Designing an antibody Fv against a bacterial glutaredoxin

The target was a glutaredoxin from a Deltaproteobacteria bacterium: MARVTMYTTTVCPFCMQAKRLLRERGISYEEINVETDASLRDEMISRAAGRRTVPQIFIDDAHVGGYVELRALADRGGLAHLP

The starting antibody Fv was: VH: QVQLQQSDAELVKPGASVKISCKASGYTFTFEFIHWVKQKPEQGLEWIGYIFPKNGNTKYNEKFKGKATLTADKSSSTAYMQLNSLTSEDSAVYFCKMFPPEYWGQGTTLTVSS VL: DIVMTQSQKFMSTSLGNRVSVTCKASQNVFNFLAWFQQKPGQSPKTLIYSATNRHSGVPDRFTGSGSGTDFTLTINNVQSEDLAEYFCQQYLSSPHTFGGGTKLEIK

The heavy chain faced a target helix bearing Asp42, Glu43, Ser46 and Arg47, and the acidic loop pair Asp60 and Asp61. The light chain covered Ala62 and the region around Leu73 and Arg76. Numbering runs sequentially along each chain, and residues without a chain label belong to the target.

All structures and binding effects here were predicted by a model, not measured at the bench. Each mutant was built from and compared with the baseline, the best design up to that point.

1. The first mutant combined heavy-chain F31S and P100I. The phenylalanine had rested against Asp42, Glu43 and Ser46, and the proline against Arg47. It came out far behind in the prediction. No reliable pose emerged, so the loss of helix packing was only a possible cause.

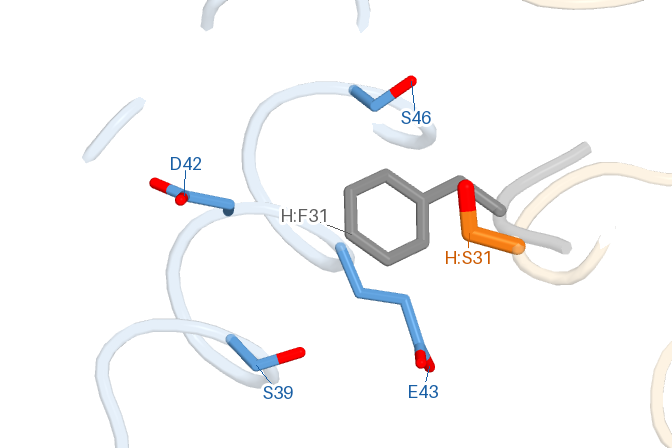
Heavy-chain F31S is overlaid on the earlier pose near Asp42, Glu43 and Ser46, with the old side chain gray, the new one orange and target residues blue. The close-ups each come from a single predicted structure, whose polar contacts are dashed; the text goes by what most predictions agree on, which may be fewer bonds.

2. Heavy-chain F33A removed a ring lying on Asp60 and Asp61, and heavy-chain K54G removed a salt bridge to Glu43. The prediction put this mutant far behind. Its placement was uncertain, but stripping two contacting side chains plausibly left too little to anchor it.

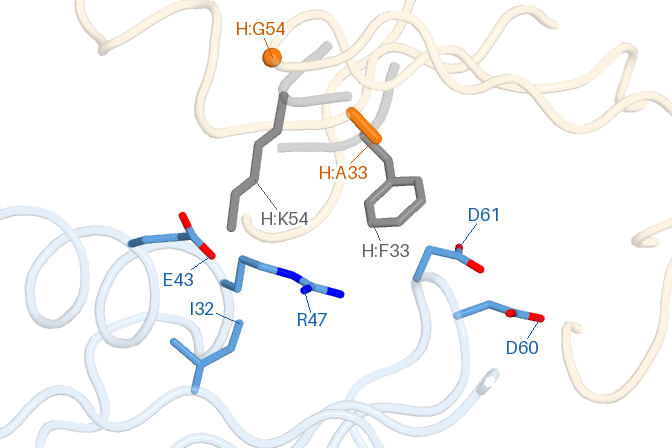
Heavy-chain F33A and K54G are overlaid on the earlier pose near Glu43, Asp60 and Asp61.

3. Heavy-chain K54R exchanged the lysine paired with Glu43, while light-chain S93I replaced a serine with no steady contact. This mutant came out ahead in the prediction and became the baseline. The arginine kept the salt bridge and also reached Leu40, the isoleucine met His81, and heavy-chain Tyr50 gained hydrogen bonds to Arg3 and Asp60. Either substitution could have helped by enlarging the interface.

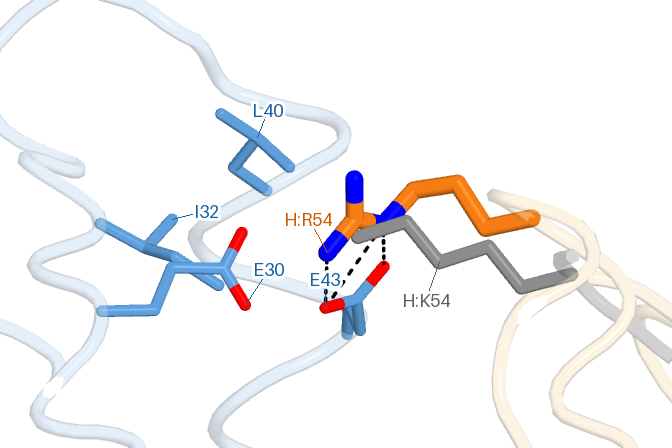
Heavy-chain K54R is shown with Leu40 and Glu43.

4. Heavy-chain E32W replaced a glutamate hydrogen-bonded to Ser46, and heavy-chain F33D replaced the ring spanning Arg47, Asp60 and Asp61. The pair finished far behind in the prediction. The tryptophan lay against Ser46 and Arg47 without the hydrogen bond. The aspartate paired with Arg3 but sat close to Asp61, where like charges probably repelled.

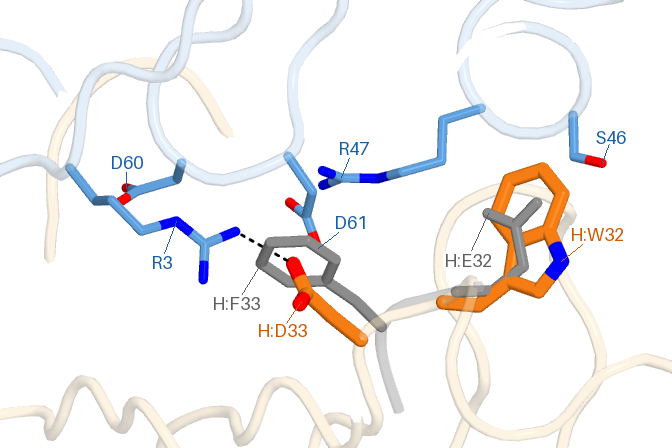
Heavy-chain E32W and F33D are shown with Arg3, Ser46, Arg47, Asp60 and Asp61.

5. Heavy-chain F33M altered that same ring, and heavy-chain F99L altered one touching Asp61. In the prediction, the mutant fell behind. Both new side chains still reached the acidic loop, but the methionine missed Arg47. A flexible chain may have filled this space less well than a flat ring.

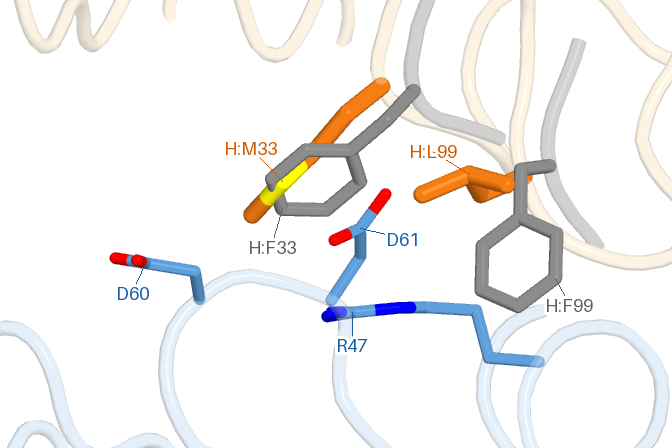
Heavy-chain F33M and F99L are shown with Arg47, Asp60 and Asp61.

6. Heavy-chain E32H changed the hydrogen-bond partner of Ser46, and heavy-chain P101W changed a proline with no lasting target contact. The mutant moved ahead in the prediction, and both substitutions were kept. The histidine preserved the bond, added packing on Arg47 and removed a negative charge facing an acid-rich surface. That offered a plausible explanation, although the tryptophan, which made no steady contact, might have acted indirectly.

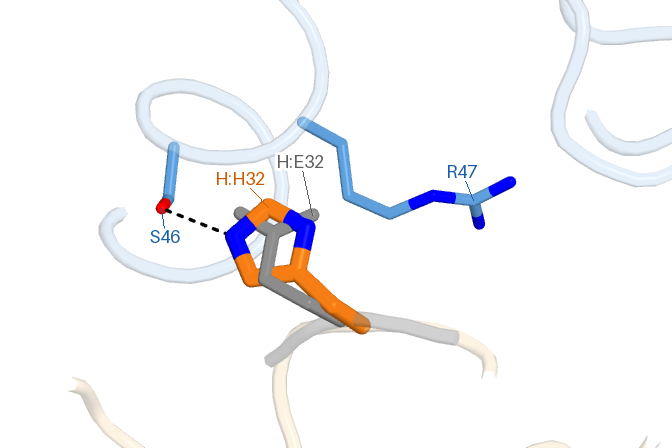
Heavy-chain E32H is shown with Ser46 and Arg47.

7. Heavy-chain Y50W replaced a tyrosine hydrogen-bonded to Asp60, and heavy-chain F52I replaced a ring against Glu43. This combination came out behind in the prediction. The tryptophan touched Asp60 without bonding to it, and the isoleucine only grazed Arg3. Either lost interaction could have mattered.

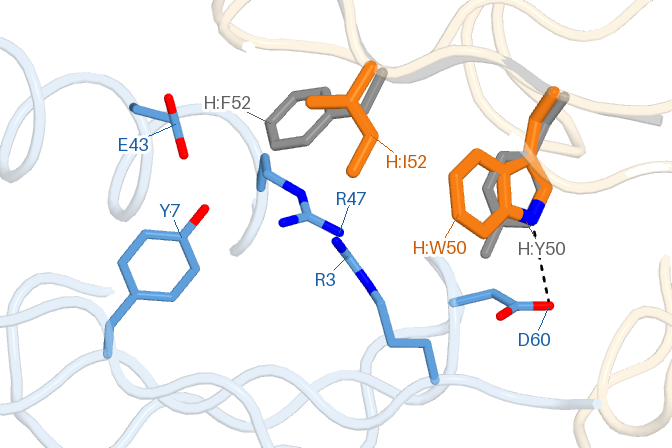
Heavy-chain Y50W and F52I are shown with Arg3, Glu43 and Asp60.

8. Heavy-chain F33N replaced the ring over Arg47, Asp60 and Asp61, while light-chain I93R replaced the isoleucine on His81. The predicted result was behind the baseline. The arginine still met His81, but the asparagine reached only Asp61, suggesting that it was too small to cover the site.

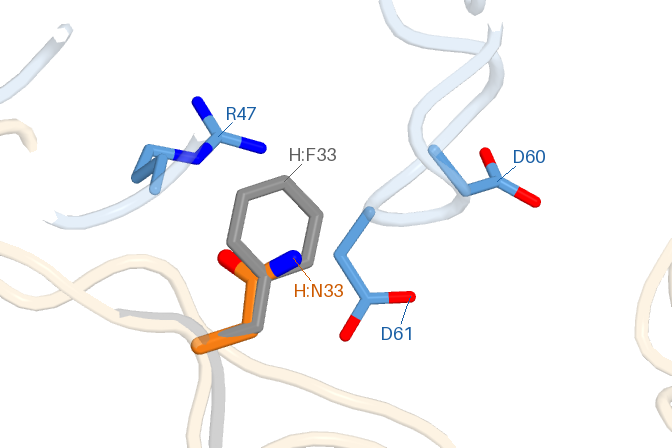
Heavy-chain F33N is shown with Arg47, Asp60 and Asp61.

9. Heavy-chain F99L, at the ring touching Asp61, was now paired with light-chain Y91V, at the tyrosine on Ala62. The mutant came out about level in the prediction and was not kept. The leucine maintained its contact, while the valine scarcely reached Ala62. Neither ring seemed essential, hinting that heavy-chain F33M had been the costlier substitution in mutant 5.

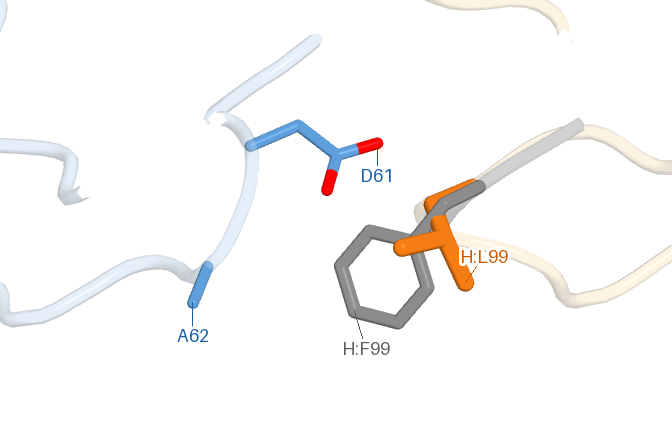
Heavy-chain F99L is shown with Asp61 and Ala62.

10. Heavy-chain F52L changed the ring beside Glu43, and heavy-chain N57L changed an asparagine without a steady partner. The prediction placed the pair behind. Heavy-chain Leu57 found Arg3, but heavy-chain Leu52 held no stable contact, and light-chain Ser94 lost a hydrogen bond to Asp60. The new packing apparently did not repay those losses.

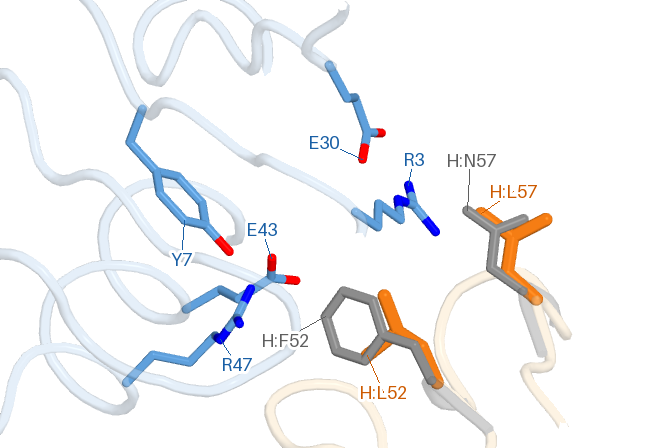
Heavy-chain F52L and N57L are shown with Arg3 and Glu43.

11. Heavy-chain Y50D and light-chain S94N replaced two residues hydrogen-bonded to Asp60, the serine also bonding to Arg3. Together they came out behind in the prediction. The aspartate lost touch with the target, and the asparagine merely brushed both former partners. Exchanging hydroxyl donors for an acid and an amide probably left Asp60 poorly satisfied.

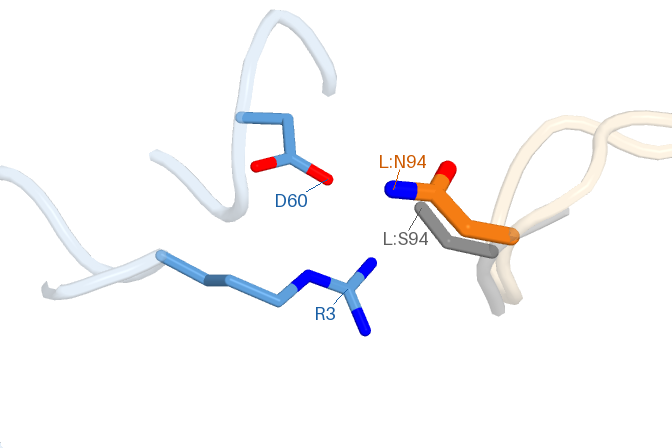
Light-chain S94N is shown with Arg3 and Asp60.

12. Heavy-chain F99G removed the ring on Asp61, and light-chain H96R replaced a histidine hydrogen-bonded to Asp60. This mutant came out ahead in the prediction and took over as the baseline. The arginine formed salt bridges with both aspartates, and light-chain Phe32 gained contact with Val64. The glycine hardly touched Asp61 but may have made room for the arginine; their contributions were not separated.

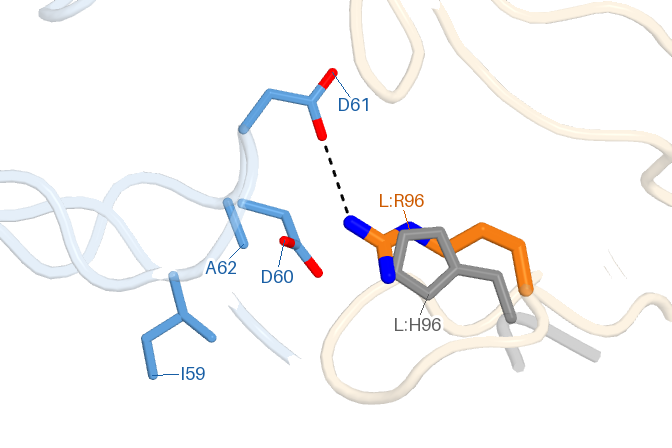
Light-chain H96R is shown with Asp60 and Asp61.

13. Heavy-chain R54T replaced the arginine on Leu40 and Glu43, and light-chain Y91M replaced the tyrosine on Ala62. The mutant slipped behind in the prediction. The threonine made no steady contact, and the methionine only skimmed Ala62. Since that tyrosine had seemed dispensable earlier, losing the arginine was the likelier cause.

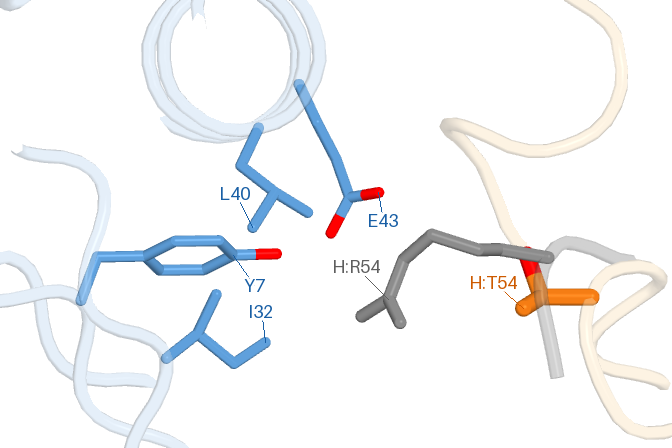
Heavy-chain R54T is shown with Leu40 and Glu43.

14. Heavy-chain N55H changed a residue with no regular contact, while heavy-chain K59H replaced a lysine bonded to the Met1 backbone and paired with Asp60. The prediction was essentially unchanged, and the baseline stayed. Both histidines touched the target only faintly, and Asp60 lost its salt bridges to the lysine and to light-chain Arg96. New contacts at Glu43 and His81 may have compensated, but the contacts did not clearly explain the tie.

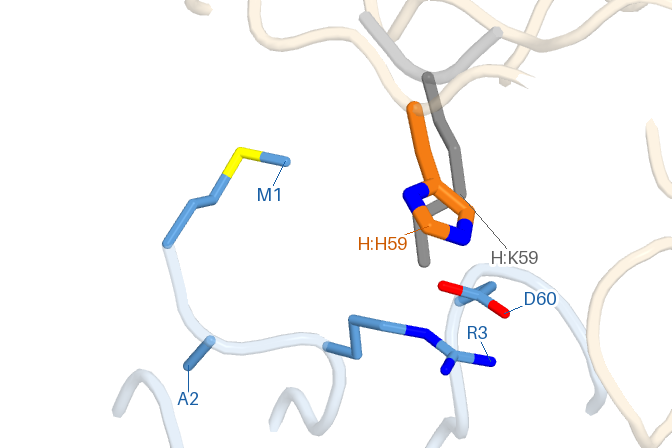
Heavy-chain K59H is shown with Met1, Arg3 and Asp60.

15. Heavy-chain F31H altered the ring on Asp42, Glu43 and Ser46, and heavy-chain R54Y altered the arginine on Leu40 and Glu43. They landed far behind in the prediction. The histidine retained all three neighbours, while the tyrosine kept only Leu40. The missing Glu43 salt bridge probably contributed, and the more polar histidine may also have packed less favorably.

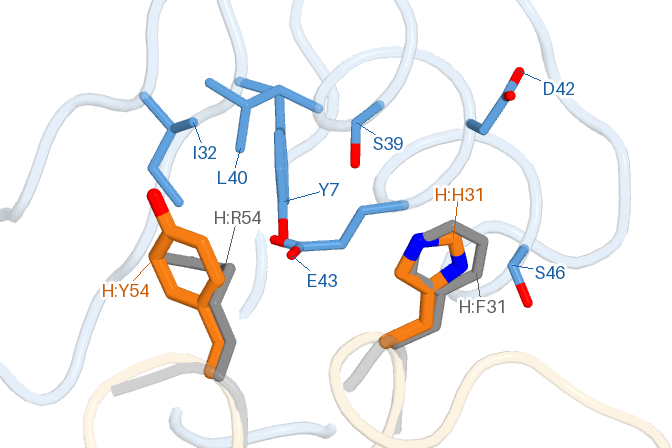
Heavy-chain F31H and R54Y are shown with Leu40, Asp42, Glu43 and Ser46.

16. Heavy-chain T30V and G99Y replaced residues that had only grazed Glu43 and Asp61, respectively. The prediction left this mutant behind. The valine remained marginal, while the tyrosine pressed against Asp61 and Ala62. Light-chain Arg96 lost its bridge to Asp60 and light-chain Phe32 left Val64, suggesting that a bulky ring crowded the arrangement around the arginine.

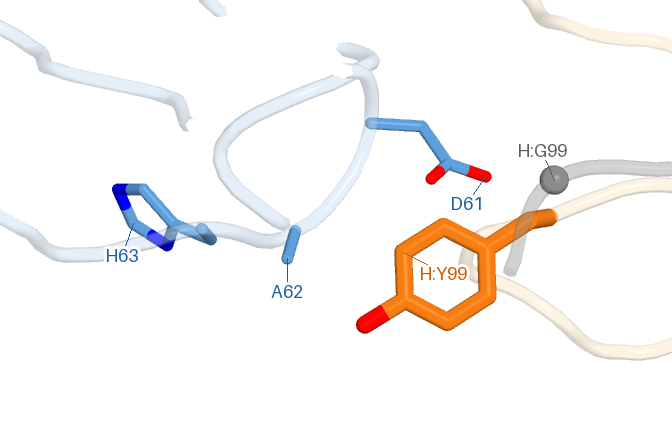
Heavy-chain G99Y is shown with Asp61 and Ala62.

17. Heavy-chain F33N replaced the ring on Asp60 and Asp61, and heavy-chain R54G removed the side chain on Leu40 and Glu43. The mutant came out behind in the prediction. The asparagine hydrogen-bonded to Asp61, but the glycine had no steady partner and heavy-chain Tyr50 let go of Asp60. One new bond apparently could not offset these losses.

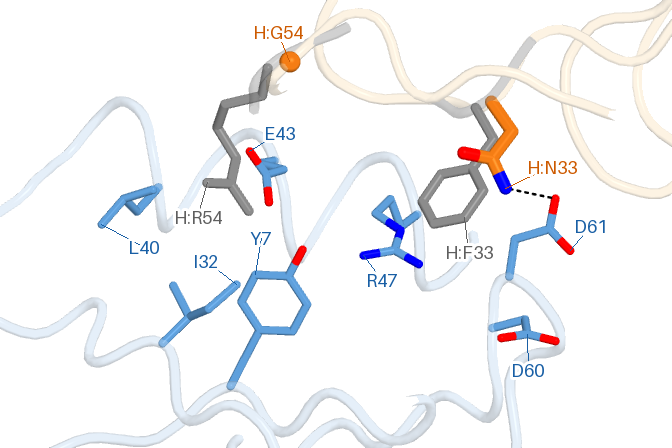
Heavy-chain F33N and R54G are shown with Leu40, Glu43, Asp60 and Asp61.

Mutant 12 was therefore the best design, carrying heavy-chain E32H, K54R, F99G and P101W with light-chain S93I and H96R. It came out far ahead of the start in the prediction, with a confidently modelled interface.

Its sequence was: VH: QVQLQQSDAELVKPGASVKISCKASGYTFTFHFIHWVKQKPEQGLEWIGYIFPRNGNTKYNEKFKGKATLTADKSSSTAYMQLNSLTSEDSAVYFCKMGPWEYWGQGTTLTVSS VL: DIVMTQSQKFMSTSLGNRVSVTCKASQNVFNFLAWFQQKPGQSPKTLIYSATNRHSGVPDRFTGSGSGTDFTLTINNVQSEDLAEYFCQQYLISPRTFGGGTKLEIK

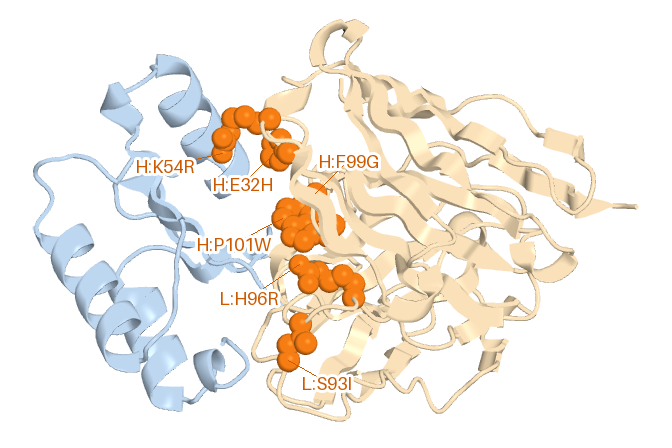
The final complex is shown with the target pale blue, the binder pale orange and the side chains that differ from the start as orange spheres.

Because substitutions came in pairs, the preferences at single positions remained inferences. Along the target helix, the predictions favored heavy-chain Phe31 for packing, heavy-chain His32 for a hydrogen bond to Ser46, and a long positive side chain, heavy-chain Arg54, for Glu43 and Leu40. At Asp60 and Asp61, they favored the ring of heavy-chain Phe33, the hydroxyl of heavy-chain Tyr50, and light-chain Arg96 together with a small heavy-chain residue 99. Heavy-chain His35 supplied a further hydrogen bond to Asp61. Light-chain Phe30, Phe32 and Ile93 provided nonpolar cover around Leu73, Val64 and His81, though the two rings were never varied.

The predictions disfavored mutants that put acids near the aspartate pair, replaced the rings at heavy-chain positions 31, 33 or 52, removed the positive charge facing Glu43, or restored bulk at heavy-chain position 99 once light-chain Arg96 was present.